Fitting a nanobody to a mixed polar and hydrophobic site on CitE1

How can a binder cover exposed aromatic and aliphatic side chains while accommodating the charged groups beside them? That is the problem at this site on L-malyl-CoA/beta-methylmalyl-CoA lyase (CitE1) from Haloarcula marismortui. All structures and effects on binding described here are computed, not measured.

Target sequence: MTRLCRTFQTAPAAIPNDNSAKFLVSGLTSKGFQAPDWLVPDIEDGTAPSMKDEAVDNIIEHIPDHADDFAGDILPRVEWAYDDANARERGIEQVTRLAEAVGEELDGFVFPKVGRLDDVRDAAGVIADAERDAGLPEGTLEMAIILETAPGRSDLREICQYATDSRLSGLVFGPVDYTAELGGRTLDGERPRWDGLLEALSNETSAADIVAIGGPFDQLFHERAGVTYYNAEGYADQVAYEATIGIDGSWSLHPKQTEQANRIHMPTVEEMERDLHKIESFNEAKREGTGAVVVDGQMVDEATYKNFANTVKTVRAIDETHPAQTEAYYDDDLLARARDVELIFG

Starting nanobody: QVQLVESGGGMVQPGGSLRLSCAASGFTFSSYEMSWVRRAPGKGPEWVSTISSSGGSTSYADSVKGRFTISRDNAKNTLYLQMNSLKPEDTALYYCARGFETYRSGTLRYGMDVWGQGTQVTVSS

A model of the two together, with the target as the first chain:
């Protein structure tokens, strides 16, 4: 995987508060493991209908002050819906305004409620037009979409194939809107699991070498006897499941969730030690003229070597973007080995 | 590494006063809302008071309004609870809690994610 996105953190770009940009600025200034790989200033469902213009204004005002110090990527979520011409029209205006004002500081846009492939192409065209009008080089701004409609699900394969030579770099699952469009219901507090959709998402995005991101976990709190406290275990369980089925990143609603998801999506110390040992052993054997070797009961050849190299490449990608995270997570010796080992095949 | 340490508890007669303190470390204290929560013997936790990150806004449970005052000193990373006119029903283990806010579906929600170990307050004759 060449595109880093362990965390997709949405932050309301405006709230009804004297400090309406409170959550936007909090996301832009998060440190350590609370710093997301993708920050998503949210104009869409995260911002009240009466505050959409203020949300855009807040992004324009605050992004230039913080973008140089923000290590991750910044992709606002604009309004859009395949079946709502007014939402599409507002989204076009939002992309246009943001590209003109802060397009050099942004990395792309997130489009919600996309339909079939033609609708995805239309959204990409909105970005292309905005780049041209703002004087930005073609392809400066990426696109991610939220897979949360029946037509979008129906075209999942075609959309992923389109991504291989376009600005589309990631697909995100939106379970709430998806459930609502299908007429699904929550019975006795049980939420739909959508495991089959998540598996299909992982498969089709992997085939296209783009990022797959799970849906939000909005059960943020336990409530007991009038006290509300953070549901750390529930989120960790969802993120762990997503990681085990090959989902690349997790949706976060708060820096606390971002910290958990960033840590869970790190290669573990055990995985790093195991894979580095196999790489180092193979490199030594290669220098002695052997093309394959058995290490700890496993044959290591060029094909299997590439699997172990992926672990190191992932750690290096995180290290390049967030060295404070890798330095806190791995001890100095292990991290130095990951930084220094030669990847003969890769 | 985030730590909250409460102090200032003790035994006091009805009508007396105590001042609780909570020392915070390992995070930017001035960026967080803070709360006091108490747990009486044999009961679940009960919210007592919350103070905004700047200290400009406070709120209290009905059972303590007019008797308790929450405050903070952001330069010292310390949260306080001044408790006056104490009653036997105020007897509890008092916890300092770090809050956080979320905004979702048009609703601002508040929760707590870090707790201290608590300081015991006992009000008895």
């Amino acid at each position: 995987m060449t595109r880093l996105c362990r965390t997709f953190q949405t932050a309301p770009a405006a709230i009804p508060n004297d400090n309406s940009a409170k959550f936007l600025v909090s996301g832009l200034t998060s440190k350590g493991f609370q710093a997301p790989d993708w920050l998503v200033p949210d104009i869409e469902d995260g911002t009240a209908p009466s505050m959409k213009d203020e949300a855009v204004d807040n992004i324009i005002e605050h992004i230039p002050d913080h973008a140089d110090d923000f290590a991750g990527d910044i992709l606002p979520r604009v309004e859009w819906a395949y079946d709502d011409a007014n939402a599409r029209e507002r989204g076009i205006e939002q992309v246009t305004r943001l590209a003109e004002a802060v397009g050099e500081e942004l990395d792309g846009f997130v489009f919600p409620k996309v339909g079939r492939l033609d609708d995805v192409r239309d959204a990409a065209g909105v970005i292309a037009d905005a780049e041209r009008d703002a004087g930005l080089p073609e392809g400066t701004l990426e696109m991610a979409i939220i897979l949360e409609t029946a037509p979008g699900r129906s075209d999942l394969r075609e959309i992923c194939q389109y991504a291989t030579d376009s600005r589309l770099s990631g697909l995100v699952f939106g379970p709430v809107d998806y459930t609502a469009e299908l007429g699904g219901r929550t019975l006795d507090g049980e939420r739909p699991r959508w495991d089959g959709l998540l598996e299909a998402l992982s498969n089709e995005t992997s085939a296209a070498d783009i990022v797959a991101i799970g849906g939000p976990f909005d059960q943020l709190f336990h409530e007991r006897a009038g006290v509300t406290y953070y549901n750390a275990e529930g989120y960790a369980d969802q993120v762990a499941y997503e990681a085990t089925i090959g989902i690349d990143g997790s949706w976060s609603l708060h820096p606390k969730q971002t910290e958990q998801a960033n840590r869970i999506h790190m290669p573990t110390v055990e995985e790093m030690e195991r894979d580095l040992h196999k790489i180092e052993s193979f490199n030594e054997a290669k220098r002695e003229g052997t093309g394959a070797v058995v290490v700890d009961g496993q044959m290591v050849d060029e094909a299997t070597y590439k699997n172990f190299a992926n672990t190191v490449k992932t750690v290096r990608a995180i290290d390049e973007t967030h060295p404070a995270q890798t330095e806190a997570y791995y001890d100095d010796d292990l991290l130095a080995r990951a930084r220094d080992v030669e990847l003969i095949f890769g | 590494q985030v730590q909250l340490v409460e102090s200032g508890g003790g035994m006091v007669q009805p009508g007396g006063s105590l001042r609780l303190s909570c020392a915070a470390s390992g995070f930017t204290f001035s960026s967080y809302e803070m709360s006091w929560v108490r747990r009486a013997p044999g009961k679940g936790p009960e919210w007592v008071s919350t103070i905004s990150s700047s200290g400009g806004s406070t709120s209290y449970a009905d059972s303590v309004k007019g008797r308790f005052t929450i405050s903070r000193d952001n330069a010292k990373n310390t949260l306080y609870l001044q408790m006056n006119s104490l009653k036997p029903e105020d007897t509890a283990l008092y916890y300092c809690a770090r809050g956080f806010e979320t905004y979702r579906s048009g609703t601002l929600r508040y929760g707590m994610d870090v707790w201290g170990q608590g300081t015991q307050v006992t009000v008895s004759s």

Numbering runs sequentially along each chain, without an antibody scheme. Every replacement is in the binder, and each design is made from, and compared with, the best design so far. At the start, the binder's CDR3 loop supplies most contacts, helped by framework residues P45 and W115.

1. Do T to Y at position 102 and R to Y at position 104, both in CDR3, compromise recognition of the target? Yes, predicted recognition suffers slightly. Y102 keeps threonine's contacts with target L220 and H254 and adds F221. Y104 still lies against target D218 and L253, but cannot form arginine's salt bridge to D218. The starting design stays.

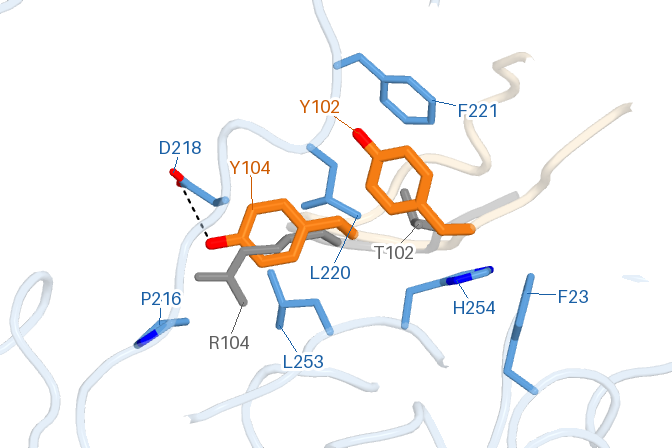
Tyrosines at positions 102 and 104 near target D218, F221 and H254, with old side chains gray, new ones orange and target residues blue. Throughout, dashed lines are the polar contacts of just the one model drawn; a bond that most other predictions lack is treated as absent in the text.

2. Would T to Y at position 102, R to F at position 104 and M to Y at position 112 be a step backward? Yes, modelled binding worsens slightly. Y102 again reaches target F221, and the bridge to target D218 again disappears. Late in CDR3, Y112 keeps the backbone hydrogen bonds to target T228 and Y230 but lacks methionine's contact with V227.

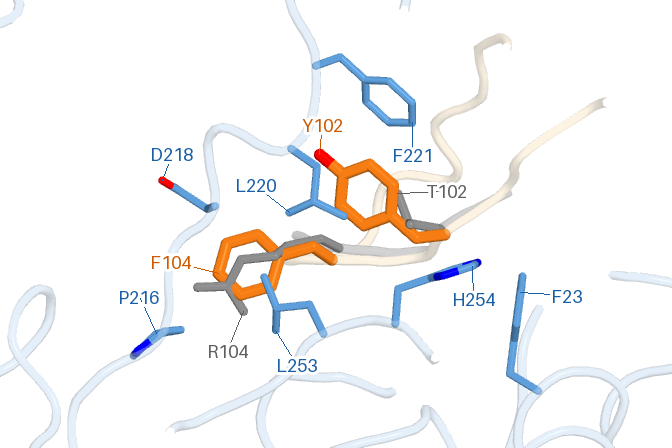
Tyrosine at position 102 and phenylalanine at 104, near target D218, F221 and L253.

3. True or false: E to K at position 101, Y to W at position 103 and R to Y at position 104 would favor binding. True, by prediction, and this becomes the best design so far. K101 gives up glutamate's salt bridge to target K22, and Y104 gives up the one to target D218. W103 covers the same hydrophobic target patch as tyrosine: P12, I15, P16 and F23. These contacts do not explain the gain, but suggest that neither bridge is essential.

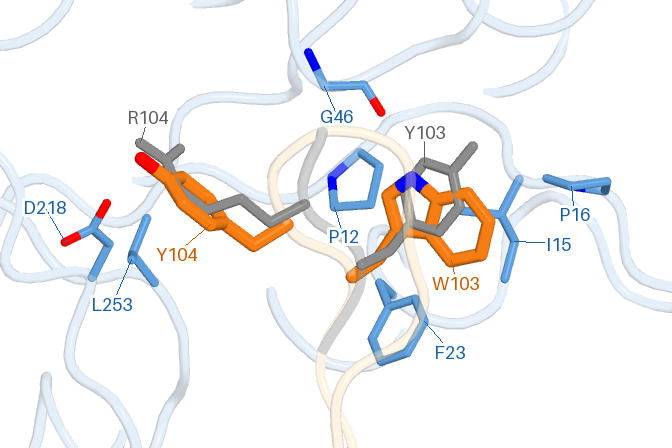
Tryptophan at position 103 and tyrosine at 104, near target P12, F23 and D218.

4. Do W to Y at position 103, S to G at position 105 and G to S at position 106 make a weaker binder? Yes, it is predicted to be weaker. Y103 keeps the hydrophobic patch. Positions 105 and 106 previously had no stable contacts; now G105 grazes target D45, while S106 forms a backbone hydrogen bond with it and meets target A48. Moving the flexible glycine may strain the loop, but the contacts show no cause.

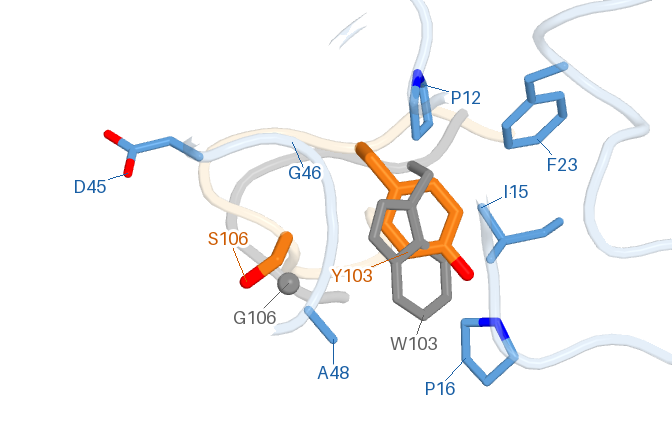
Tyrosine at position 103 and serine at 106, near target F23, D45 and A48.

5. Do F to S at position 100, K to Y at position 101 and M to L at position 112 compromise recognition? No, computed recognition is about the same, and none is kept. S100 trades phenylalanine's packing against target F221, Y230 and H254 for a hydrogen bond to H254. Y101 only brushes target F23. L112 keeps the backbone bonds and adds target Y229, perhaps offsetting the lost ring.

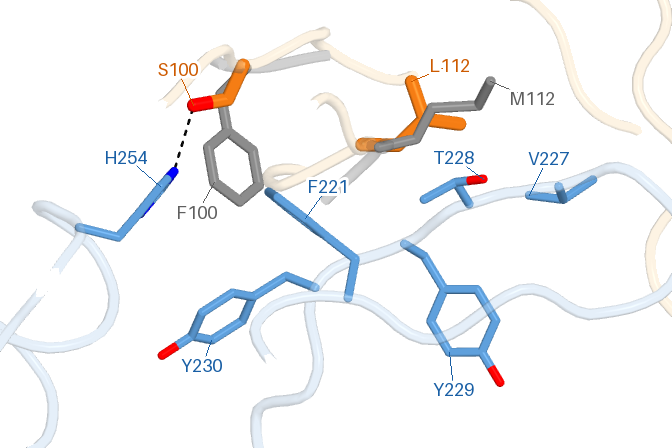
Leucine at position 112 and serine at 100, near target Y229, Y230 and H254.

6. Would R to W at position 98, Y to F at position 110 and M to S at position 112 be a step backward? Yes, predicted binding is far worse. Previously, R98 sat near the like-charged target K256, Y110 skimmed target F221 and T228, and M112 paired with the target's backbone. The new binder cannot be placed reliably, so no individual replacement or contact can be blamed.

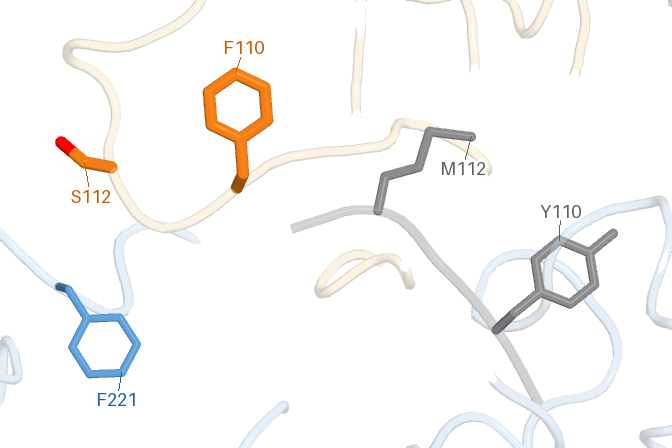
Serine at position 112 and phenylalanine at 110, with target F221 and the old binder overlaid on the new pose.

7. True or false: K to E at position 101, T to V at position 102, W to Y at position 103 and S to R at position 105 would favor binding. True in the model, and all are carried forward. E101 restores the salt bridge to target K22, and R105 makes a new one to target D45. V102, shaped like threonine but nonpolar, adds target L220 to its H254 contact, while Y103 holds the hydrophobic patch. Both charge pairing and nonpolar contact may contribute.

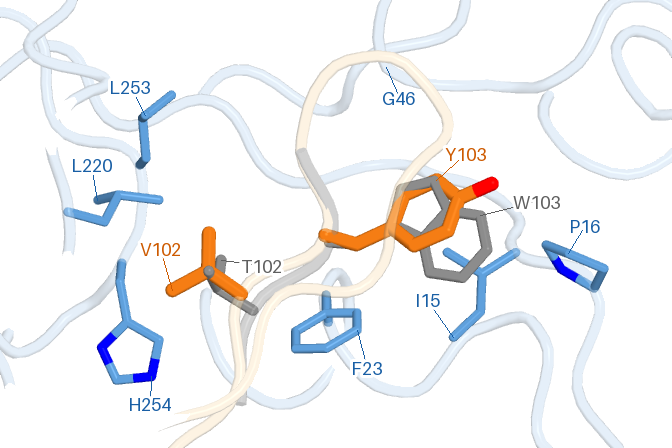
Tyrosine at position 103 and valine at 102, near target F23, L220 and H254.

8. Does L to I at position 108 make a weaker binder? No, expected binding is essentially unchanged, and leucine stays. Isoleucine, branched nearer the backbone, loses the contact with target F23, while binder framework residues V37 and W47 pick up target V227. Leucine's contact seems either minor or easily offset.

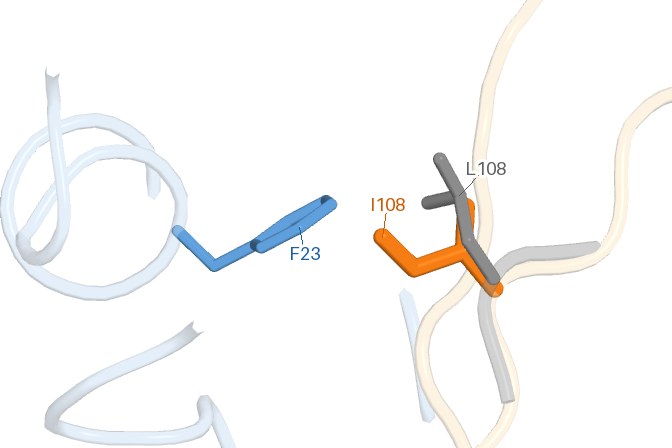
L to I at position 108, with target F23.

9. Do Y to T at position 103, R to M at position 109 and G to T at position 111 compromise recognition? Yes, predicted recognition is severely compromised. The smaller T103 loses target I15 and P16, while M109 keeps target F221 and adds L220. T111 hydrogen bonds to target T228 and Y229, but its neighbor M112 loses its backbone bonds to target T228 and Y230. An uncovered patch and disrupted strand pairing are both plausible causes.

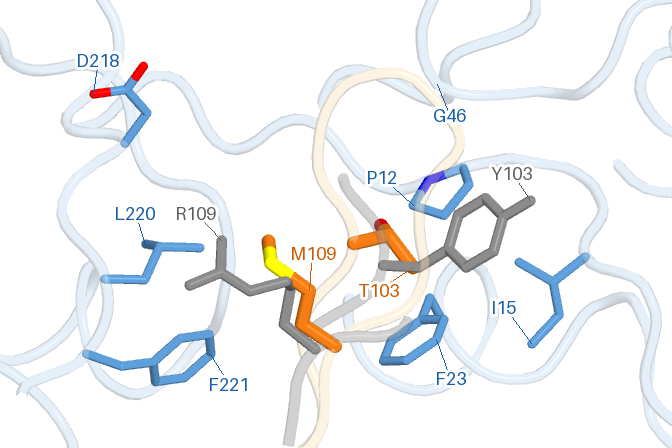
Threonine at position 103 and methionine at 109, near target P12, F23 and F221.

10. Would R to N at position 105, L to W at position 108 and D to Q at position 113 be a step backward? Yes, computed binding worsens. Neutral N105 cannot keep the salt bridge to target D45, and Q113 only grazes target K256, where aspartate offered an opposite charge. W108 extends from target F23 to I15, apparently without making up for those losses.

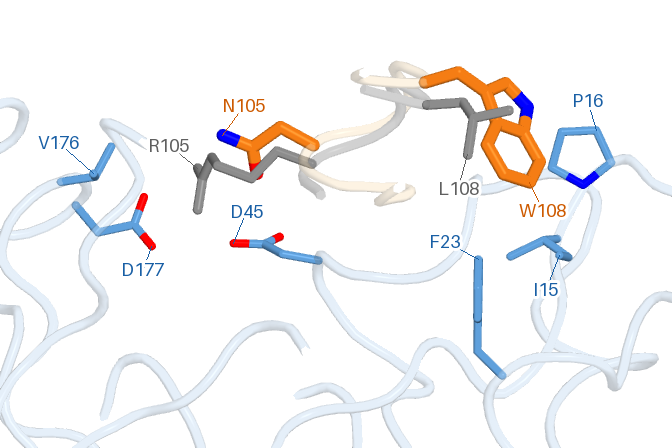
Tryptophan at position 108 and asparagine at 105, near target I15, F23 and D45.

11. True or false: E to T at position 101, L to Y at position 108 and G to A at position 111 would favor binding. False; they are predicted to disfavor it. T101 loses the bridge to target K22, though binder E33 takes it over, and Y108 spreads onto target I15 and P16. A111 presses against target F221, T228 and Y230, where glycine made little contact. Its methyl may crowd the loop, since binder F100 loses target F221 and binder R105 loses its bridge.

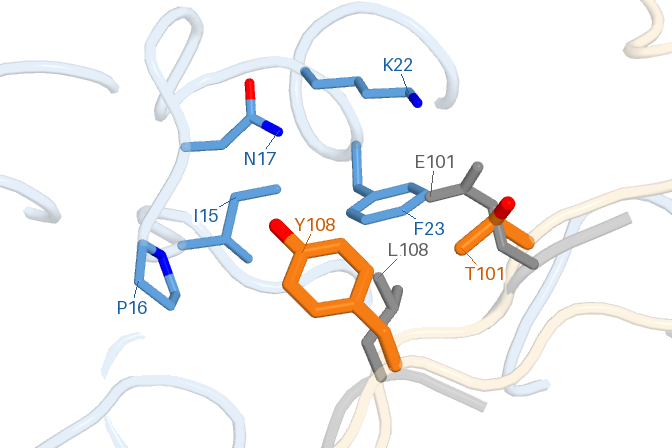
Threonine at position 101 and tyrosine at 108, near target I15, K22 and F23.

12. Do E to T at position 101, Y to W at position 104 and R to S at position 105 make a weaker binder? No, a stronger one by prediction, and it becomes the best design so far. The salt bridges to target K22 and D45 go, while T101 keeps a backbone hydrogen bond to target H254. The broader ring of W104 adds target P216 to D218 and L253. That packing may outweigh the bridges, which often contribute little when exposed to water.

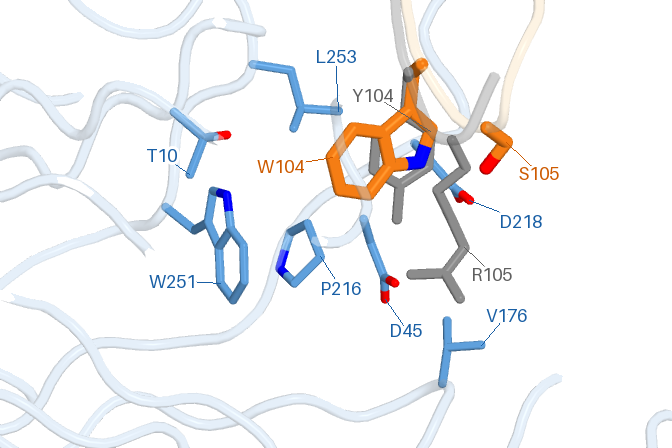
Tryptophan at position 104 and serine at 105, near target D45, P216 and L253.

13. Does L to Y at position 108 compromise recognition? No, modelled recognition is about the same, and leucine remains. Tyrosine exchanges target F23 for I15 and P16, hydrogen bonding to the P16 backbone. With T101 also tolerated, alanine at 111 becomes the likelier culprit in design 11, although the surrounding sequences differ.

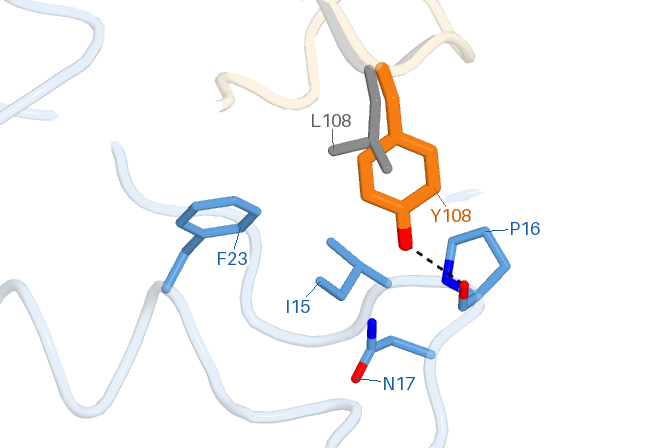
L to Y at position 108, near target I15, P16 and F23.

14. Would S to Y at position 53, W to Y at position 104 and S to R at position 105 be a step backward? No, the prediction is more like standing still, and none is kept. In CDR2, Y53 just reaches target K22. Y104 loses target P216, while R105 rests against target V176 without bridging to D45. Small gains may balance a small loss, so tryptophan does not appear indispensable.

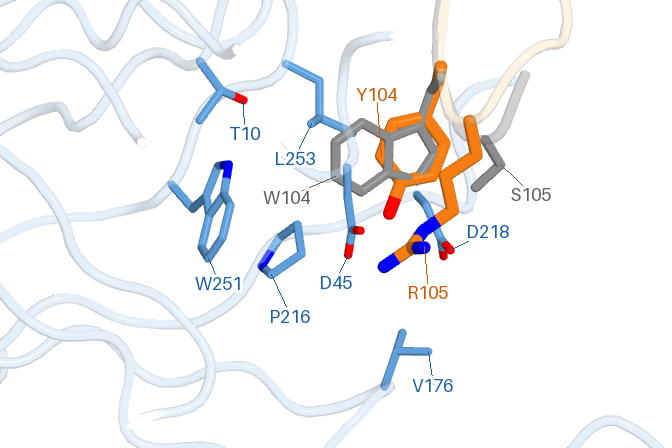
Tyrosine at position 104 and arginine at 105, near target V176, P216 and D218.

The best design overall is design 12, which differs from the start by E to T at position 101, T to V at position 102 and R to W at position 104. Its predicted binding is far better than the start's, with moderate confidence in the modelled interface.

Final nanobody: QVQLVESGGGMVQPGGSLRLSCAASGFTFSSYEMSWVRRAPGKGPEWVSTISSSGGSTSYADSVKGRFTISRDNAKNTLYLQMNSLKPEDTALYYCARGFTVYWSGTLRYGMDVWGQGTQVTVSS

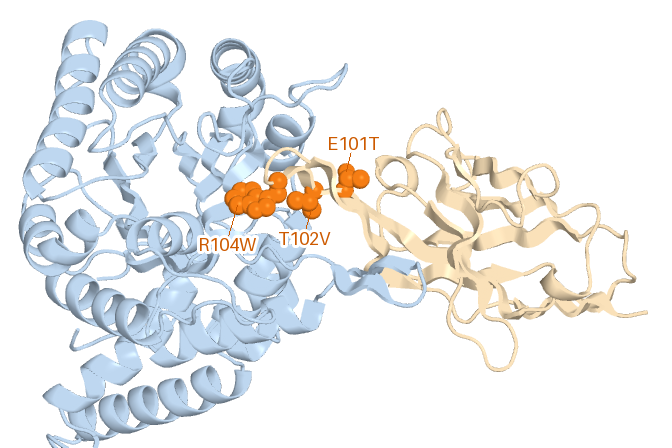
The final complex, with the target pale blue, the binder pale orange and side chains that differ from the start as orange spheres.

What does this target want from a binder? The predictions favor a CDR3 with a hydrophobic, largely aromatic face: tyrosine or tryptophan at 103 over target P12, I15, P16 and F23, a large ring at 104 against target D218 and L253, and compact valine at 102 beside target L220 and H254. They also favor backbone pairing between binder position 112, as methionine or leucine, and target T228 and Y230. The best design adds F100 against target F221 and Y230, D113 opposite target K256, and nonpolar framework residues around target V227. Position 108 tolerates several hydrophobic side chains, and salt bridges from 101, 104 and 105 appear optional. The predictions discourage shrinking 103, adding a side chain at G111, shifting the glycine from 106 to 105, and changing 98, 110 and 112 together, though each warning rests on replacements made in combination.